The target was a type II toxin-antitoxin system toxin of the RelE/ParE family, from Lachnospiraceae: MDNFEVKLSRESIYDIADISEYIELRFGFERAEQFDDEIQDVLSELSWKFKHNRGTGIYYRGKLILKKVFKPSIIFYFVDDIEKKIYVVRVLRHERDWQKILRETTSYTFD

The starting design was a 91-residue minibinder: MEEKIRDLKEKMRRLLEIIEKAADSEQIDLGKLRKEIRQARERMEEVFEEAEDEDEDEEEEEEMEEALELYREVRKLYQDLRLKRKLKKKR

Modelled complex:
Amino acid sequence: MDNFEVKLSRESIYDIADISEYIELRFGFERAEQFDDEIQDVLSELSWKFKHNRGTGIYYRGKLILKKVFKPSIIFYFVDDIEKKIYVVRVLRHERDWQKILRETTSYTFD
Amino acid sequence: MEEKIRDLKEKMRRLLEIIEKAADSEQIDLGKLRKEIRQARERMEEVFEEAEDEDEDEEEEEEMEEALELYREVRKLYQDLRLKRKLKKKR
């Protein structure tokens, strides 16, 4: 079984940077570095650990958006089984109204 | 104070240039770059605290805001670089 390619939207990269900055300001640079390393590893693992995560009930261009919990955040992505790609669309803290954010988003930027 | 803020902005611009060049070169040590970003943030905090004590004027506040925006851009580019390097190695 081949690993799927993980692609990050610009929005998700900015989400990660914003969370890292928040951690840095509240808890110091070492805690932010730990977050940076952990999220990097979780995103890398998603290439083969994507099938057991729950759906959000929200669709993007016909694809169900799935969520992977990474406390206190949630990683949102969809899968293209034909191209064997995983598209990460957002990384949001769990207390945000992510259902509204996902429903109202019409496009994501992928390079 | 103006000189200190100018030096911050220059440091942030140098970091942006380094990160952009790192996208084309695999030889830059990401750990070393992370430490430089940490030092820049710490210096920015020192300057901002000093400026707060000195009752900075409107022009200095604008320059401080520009320095902060540059720092945020440094962080965004750094995250893009490190994530892309990690995900490329899995291929």

The binder's second and third helices lay against a largely helical site on the target. At one end were Phe29 and acidic residues including Glu21, Glu24, Glu30 and Glu33. Ile13, Tyr14, Ile16 and Ala17 lined the middle, and the strand residues Val6 and Leu8 lay at the other end, near Ser44. All structures and outcomes here were computed, and no binder was made or assayed.

The first candidate was Arg38→Lys/Leu83→Met/Arg91→Tyr. Arg38 had contacted target Phe29 and Glu30, Leu83 had rested on Leu8, Ile16 and Gln40, and Arg91 had lacked a steady partner. Predictions placed it far below the starting design. Lys38 kept arginine's contacts, Met83 exchanged Ile16 for Leu43, and Tyr91 reached Asn3. Altered packing at 83, or binder Lys84's lost salt bridge to Asp111, may have mattered.

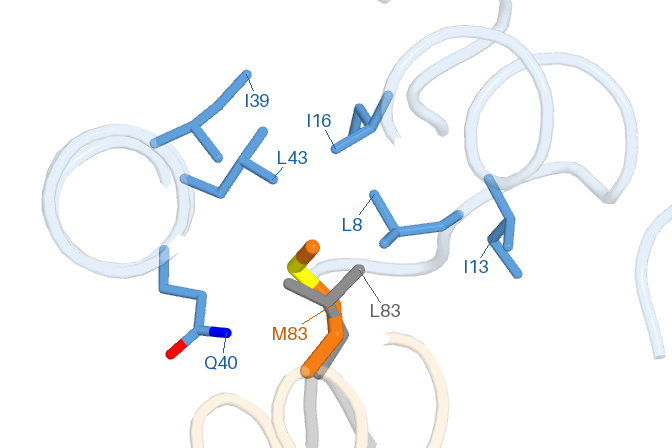
Leu83→Met near target Leu8, Ile16, Gln40 and Leu43, with the old side chain gray, the new one orange and target residues blue. The close-ups each come from a single predicted structure, whose polar contacts are dashed; some don't hold up in repeat predictions, and the text doesn't count them.

Arg34→Lys/Lys76→Glu/Leu87→Lys changed residues touching, respectively, target Phe29, Glu33 and Asp37; Tyr14; and Val6, Leu8 and Ser44. Its predicted affinity sank far below the starting design's. No reliable pose emerged. Placing a charge against the nonpolar strand residues was a plausible cause.

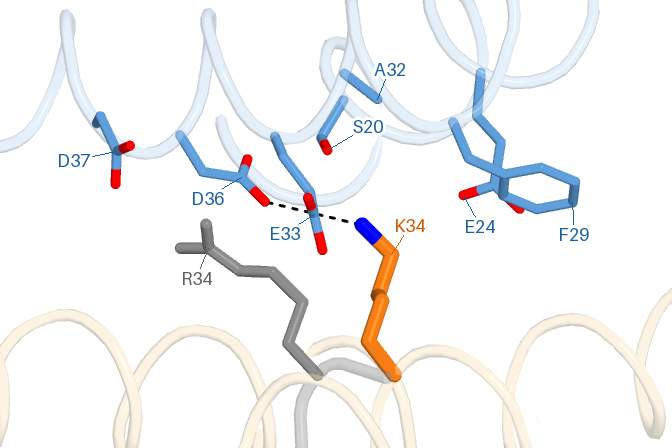
Arg34→Lys near target Phe29, Glu33 and Asp37.

Arg34→Pro/Lys86→Leu/Lys90→Pro removed salt bridges from Arg34 to target Asp37 and from Lys86 to Asp41, and replaced a loop residue touching Ser44. Modelling indicated severely impaired binding. The complex could not be placed with confidence; besides the lost charges, proline probably disturbed the second helix.

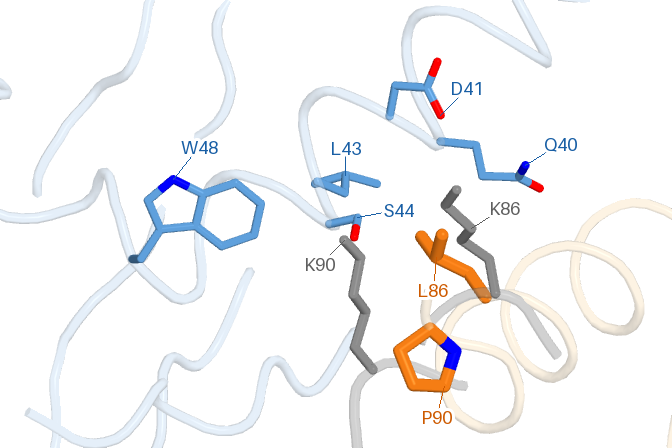
Lys86→Leu/Lys90→Pro laid onto the earlier design's pose, near target Gln40, Asp41 and Ser44.

In Tyr71→His/Arg82→Glu/Lys86→Pro, the outgoing tyrosine had hydrogen-bonded to target Glu24, the arginine had engaged Asp36, Asp37 and Gln40, and the lysine had paired with Asp41. This candidate was predicted to perform far worse than the starting design. Its pose was uncertain, but glutamate facing aspartates and proline within a helix were both likely liabilities.

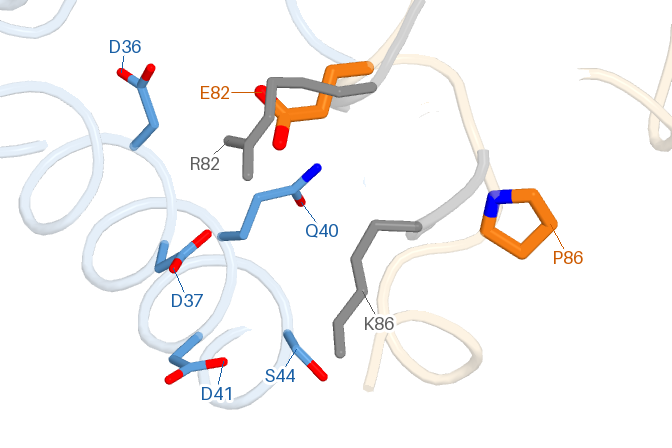
Arg82→Glu/Lys86→Pro near target Asp36, Asp37, Gln40 and Asp41.

Tyr71→Asn/Lys86→Leu/Lys90→Asn revisited the contacts with target Glu24, Asp41 and Ser44, respectively. The calculation flagged a drop in affinity. Asn90 hydrogen-bonded to Ser44, but Asn71 found no steady partner and Leu86 touched only Gln40. Losing polar links to the two acids probably outweighed the gain.

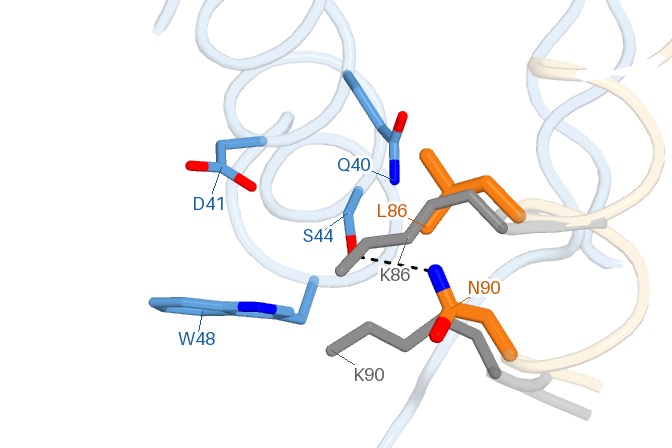
Lys86→Leu/Lys90→Asn near target Gln40, Asp41 and Ser44.

Arg34→Ile/Arg75→Val/Gln79→Leu replaced Arg34, the partner of target Asp37; Arg75, which engaged Ser20, Glu21 and Glu24; and Gln79, which touched Ala17 and hydrogen-bonded to Asp36. Predictions put it far beneath the starting design. No dependable pose was found, perhaps because the acidic surface had lost two positively charged partners at once.

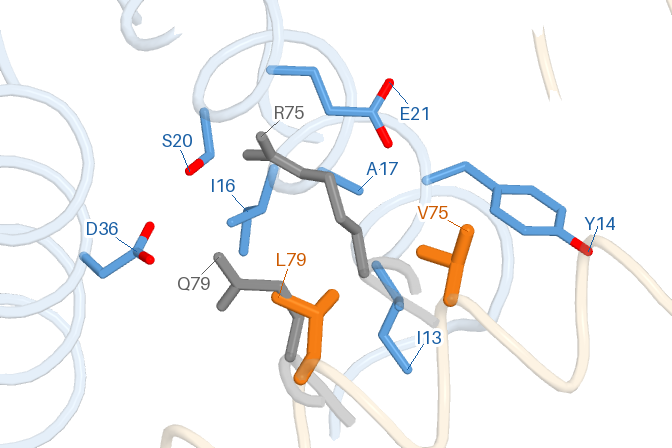
Arg75→Val/Gln79→Leu near target Ala17, Ser20, Glu21 and Asp36.

Arg72→Ser/Arg75→Lys/Arg82→Leu replaced arginines that formed salt bridges with target Glu21, Glu24 and Asp37, respectively. Its predicted affinity rose, and it became the current lead. Ser72 hydrogen-bonded to Glu21, Lys75 preserved the bridge to Glu24, and Leu82 only grazed Asp36 and Gln40. Elsewhere, binder Glu42, Tyr71 and Lys76 gained packing on Phe29, Glu24 and Ala17. Smaller side chains may have let the helices settle closer.

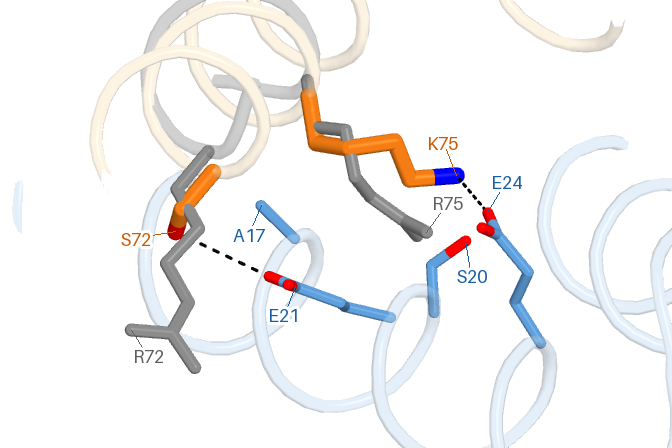
Arg72→Ser/Arg75→Lys near target Ser20, Glu21 and Glu24.

Arg41→Gln/Lys76→Gly/Asp80→Asn altered the lead's contacts with target Glu24 and Phe29, with Tyr14 and Ala17, and with Ile13, respectively. The model indicated impaired binding. Asn80 still met Ile13, but Gln41 and Gly76 scarcely reached the target, and the pose shifted. Glycine, which lacks a side chain and destabilizes helices, was a likely contributor.

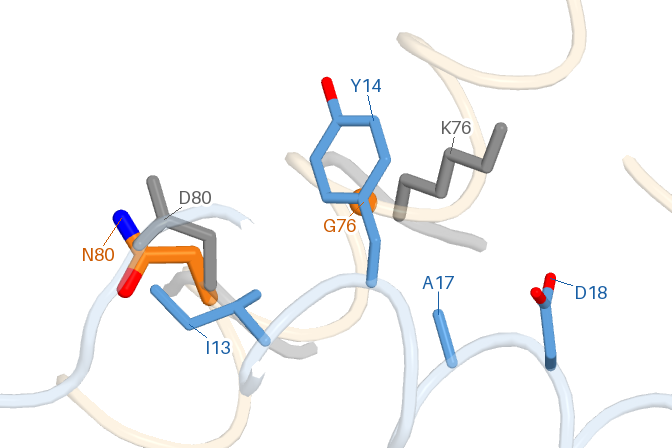
Lys76→Gly/Asp80→Asn near target Ile13, Tyr14 and Ala17.

Arg41→Phe/Lys76→Phe/Gln79→Met changed the first two of those positions again, along with the glutamine lying on target Ile16 and Ala17 and bonded to Asp36. It was predicted to perform worse than the current lead. Phe41 lay on Glu24 and Leu25, Phe76 on Arg10, Ile13 and Tyr14, and Met79 on glutamine's former partners. Phe76 had left Ala17, hinting at excess bulk, but the contacts offered no clear explanation.

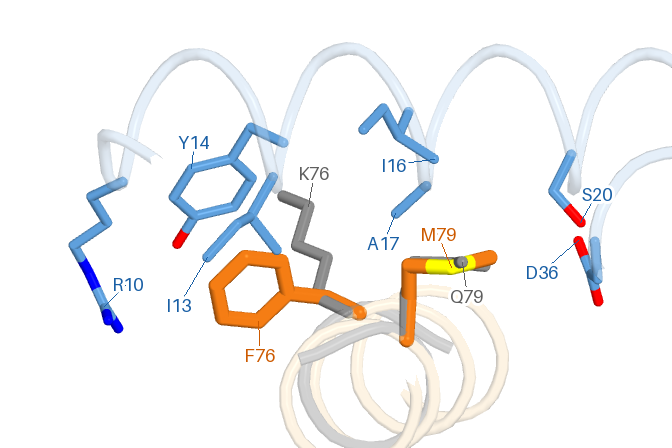
Lys76→Phe/Gln79→Met near target Arg10, Ile13, Tyr14, Ile16 and Ala17.

Lys75→Asp/Lys76→Arg/Gln79→Arg replaced the lysine paired with target Glu24 and the two residues covering Tyr14, Ile16 and Ala17. A steep fall in predicted affinity followed. No trustworthy pose emerged. Asp75 would probably repel Glu21 and Glu24, while Arg79 would crowd a largely nonpolar patch with charge.

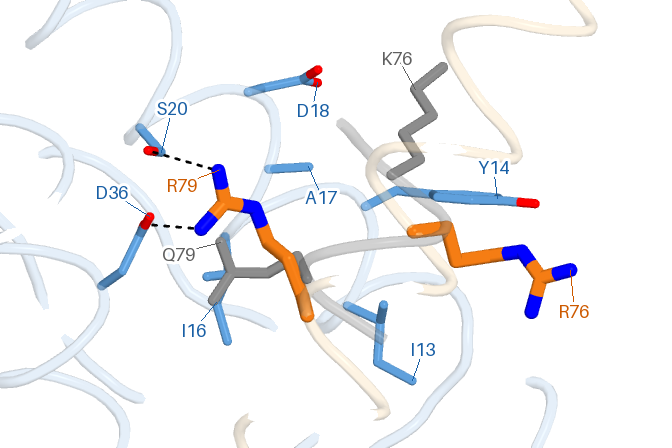
Lys76→Arg/Gln79→Arg near target Tyr14, Ile16, Ala17 and Asp36.

In Arg34→Gln/Glu42→Asp/Gln79→Leu, the original residues had touched target Glu33 and Asp37; Phe29; and Ile16, Ala17 and Asp36. Calculations placed it far below the current lead. Gln34 merely brushed Glu33, Asp42 lost Phe29, and Leu79 met Ala17 and Asp36 but missed Ile16. Both the lost salt bridge and the poorer nonpolar fit could have contributed.

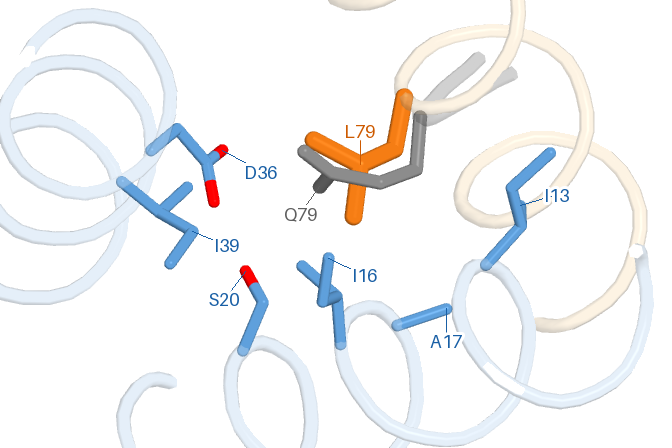
Gln79→Leu near target Ile16, Ala17 and Asp36.

Arg41→Phe/Gln79→Ile/Lys90→Ser gave up a salt bridge to target Glu24, a hydrogen bond to Asp36 and a glancing contact with Ser44. Predicted affinity climbed, making this the current lead. Phe41 rested on Glu24 and Leu25, Ile79 covered Ile16, Ala17 and Asp36, and Ser90 remained peripheral. Phe41 had also appeared in an unsuccessful candidate, so isoleucine's compact, branched shape was a plausible advantage, although it was never tested alone.

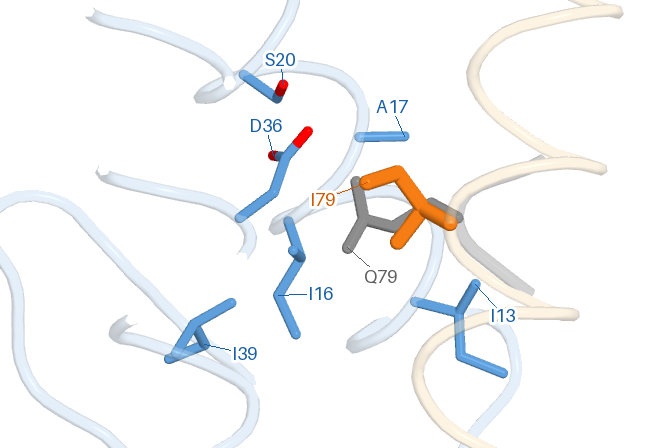
Gln79→Ile near target Ile16, Ala17 and Asp36.

Tyr71→Glu/Ser72→Ala/Leu87→Ala replaced the hydrogen-bond partners of target Glu24 and Glu21, and the leucine set against Val6, Leu8, Leu43 and Ser44. Modelling pointed to greatly impaired binding. The pose was unresolved, but Glu71 presumably repelled Glu24, and alanine was probably too small to fill leucine's place.

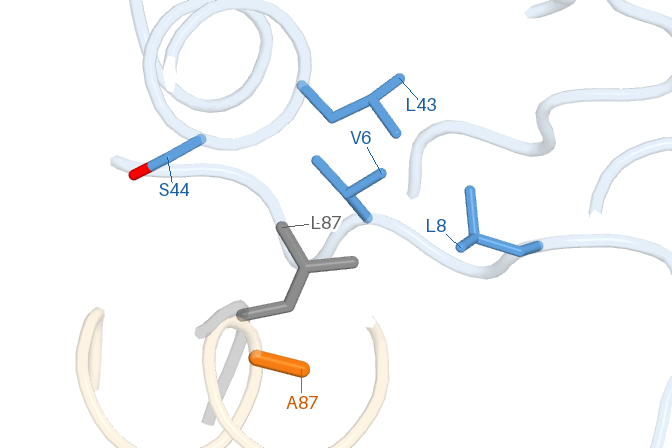
Leu87→Ala laid onto the earlier design's pose, near target Val6, Leu8, Leu43 and Ser44.

Leu82→Ile/Leu87→Lys/Ser90→Arg changed that same leucine, another resting on target Gln40, and a serine skimming Asn3 and Ser44. The candidate was expected to perform worse than the current lead. Ile82 retained Gln40, but neither Lys87 nor Arg90 held a steady contact, and binder Arg34 lost Phe29 and Glu33. Uncovering the nonpolar patch at Val6 and Leu8 seemed the likeliest cost.

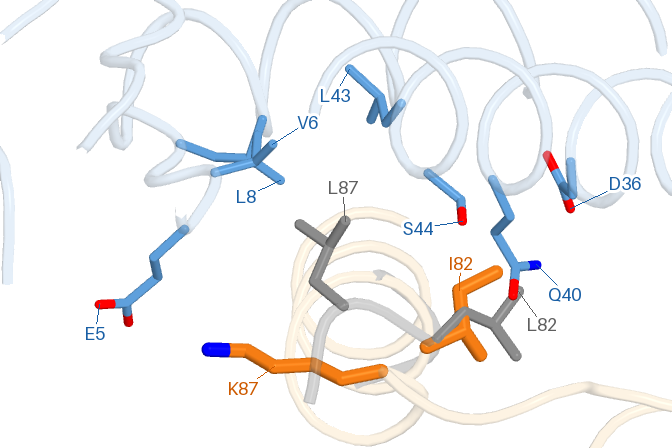
Leu82→Ile/Leu87→Lys near target Val6, Leu8, Gln40 and Leu43.

Ile37→Val/Leu68→Val/Arg91→Leu involved one residue lying on target Phe29 and two that only grazed Glu21 and Glu5. Predicted affinity stayed about level, and the lead was retained. Val37 kept Phe29, Val68 had no steady partner, and Leu91 met Glu5. These conservative or peripheral substitutions apparently changed little overall.

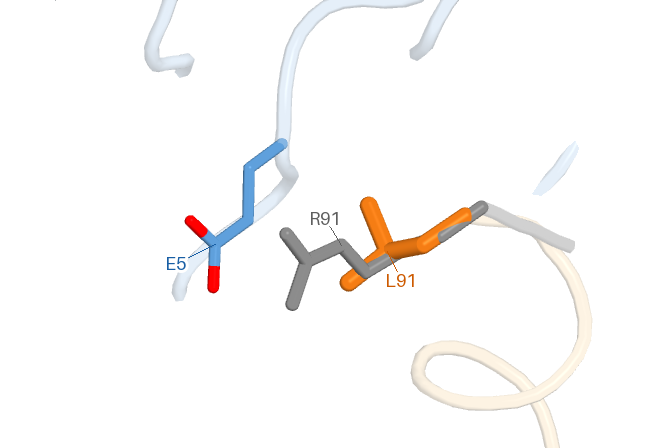
Arg91→Leu near target Glu5.

In Ile37→His/Arg38→Lys/Lys76→Val, the first two residues had flanked target Phe29, with Arg38 also bridging to Glu30, and Lys76 had lain on Tyr14 and Ala17. Predictions placed it above the current lead, which it replaced. All those contacts persisted, while binder Phe41 moved from Leu25 onto Phe29. Valine may have covered its nonpolar patch without lysine's charge and flexibility, and aromatic packing around Phe29 may have improved, but the contributions were inseparable.

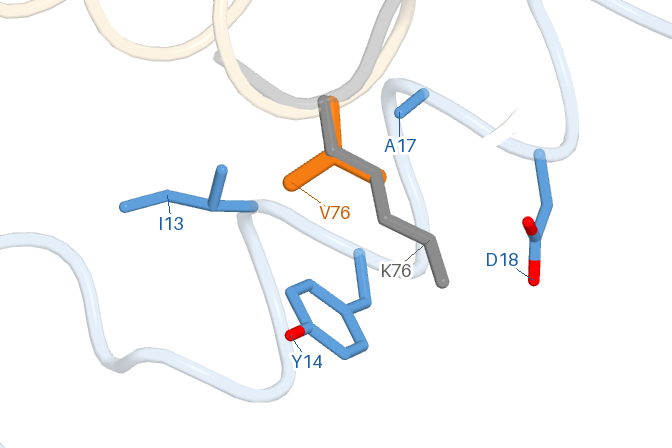
Lys76→Val near target Ile13, Tyr14 and Ala17.

This design was the best overall, with a confidently modelled interface and far better predicted binding than the start. It carried Ile37→His/Arg38→Lys/Arg41→Phe/Arg72→Ser/Arg75→Lys/Lys76→Val/Gln79→Ile/Arg82→Leu/Lys90→Ser.

Its sequence was: MEEKIRDLKEKMRRLLEIIEKAADSEQIDLGKLRKEHKQAFERMEEVFEEAEDEDEDEEEEEEMEEALELYSEVKVLYIDLLLKRKLKKSR

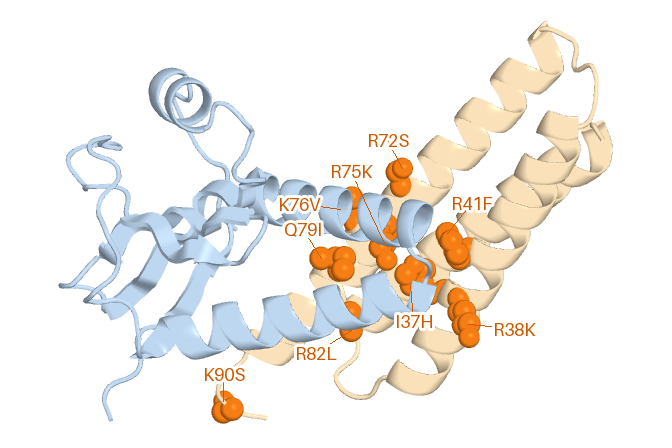
The whole final complex, with the target pale blue, the binder pale orange and side chains differing from the start as orange spheres.

Because substitutions came in groups, each positional preference was an inference. The predictions favored a nonpolar stripe along the binder's third helix: compact Val76 and Ile79 over target Tyr14, Ile16 and Ala17, then Leu83 and Leu87 against the patch around Leu8. On the second helix, they favored His37 and Phe41 against target Phe29. Around this packing, they favored positive charge at binder positions 34, 38, 75 and 86, facing target Glu33, Glu30, Glu24 with Asp36, and Asp41, respectively, with Tyr71 and Ser72 hydrogen-bonding to Glu24 and Glu21. The original salt bridges at 41, 72 and 82 appeared dispensable. The predictions argued against acidic side chains facing the target's acids, proline or glycine within the contact helices, large side chains at 76, and charged or very small ones at 87.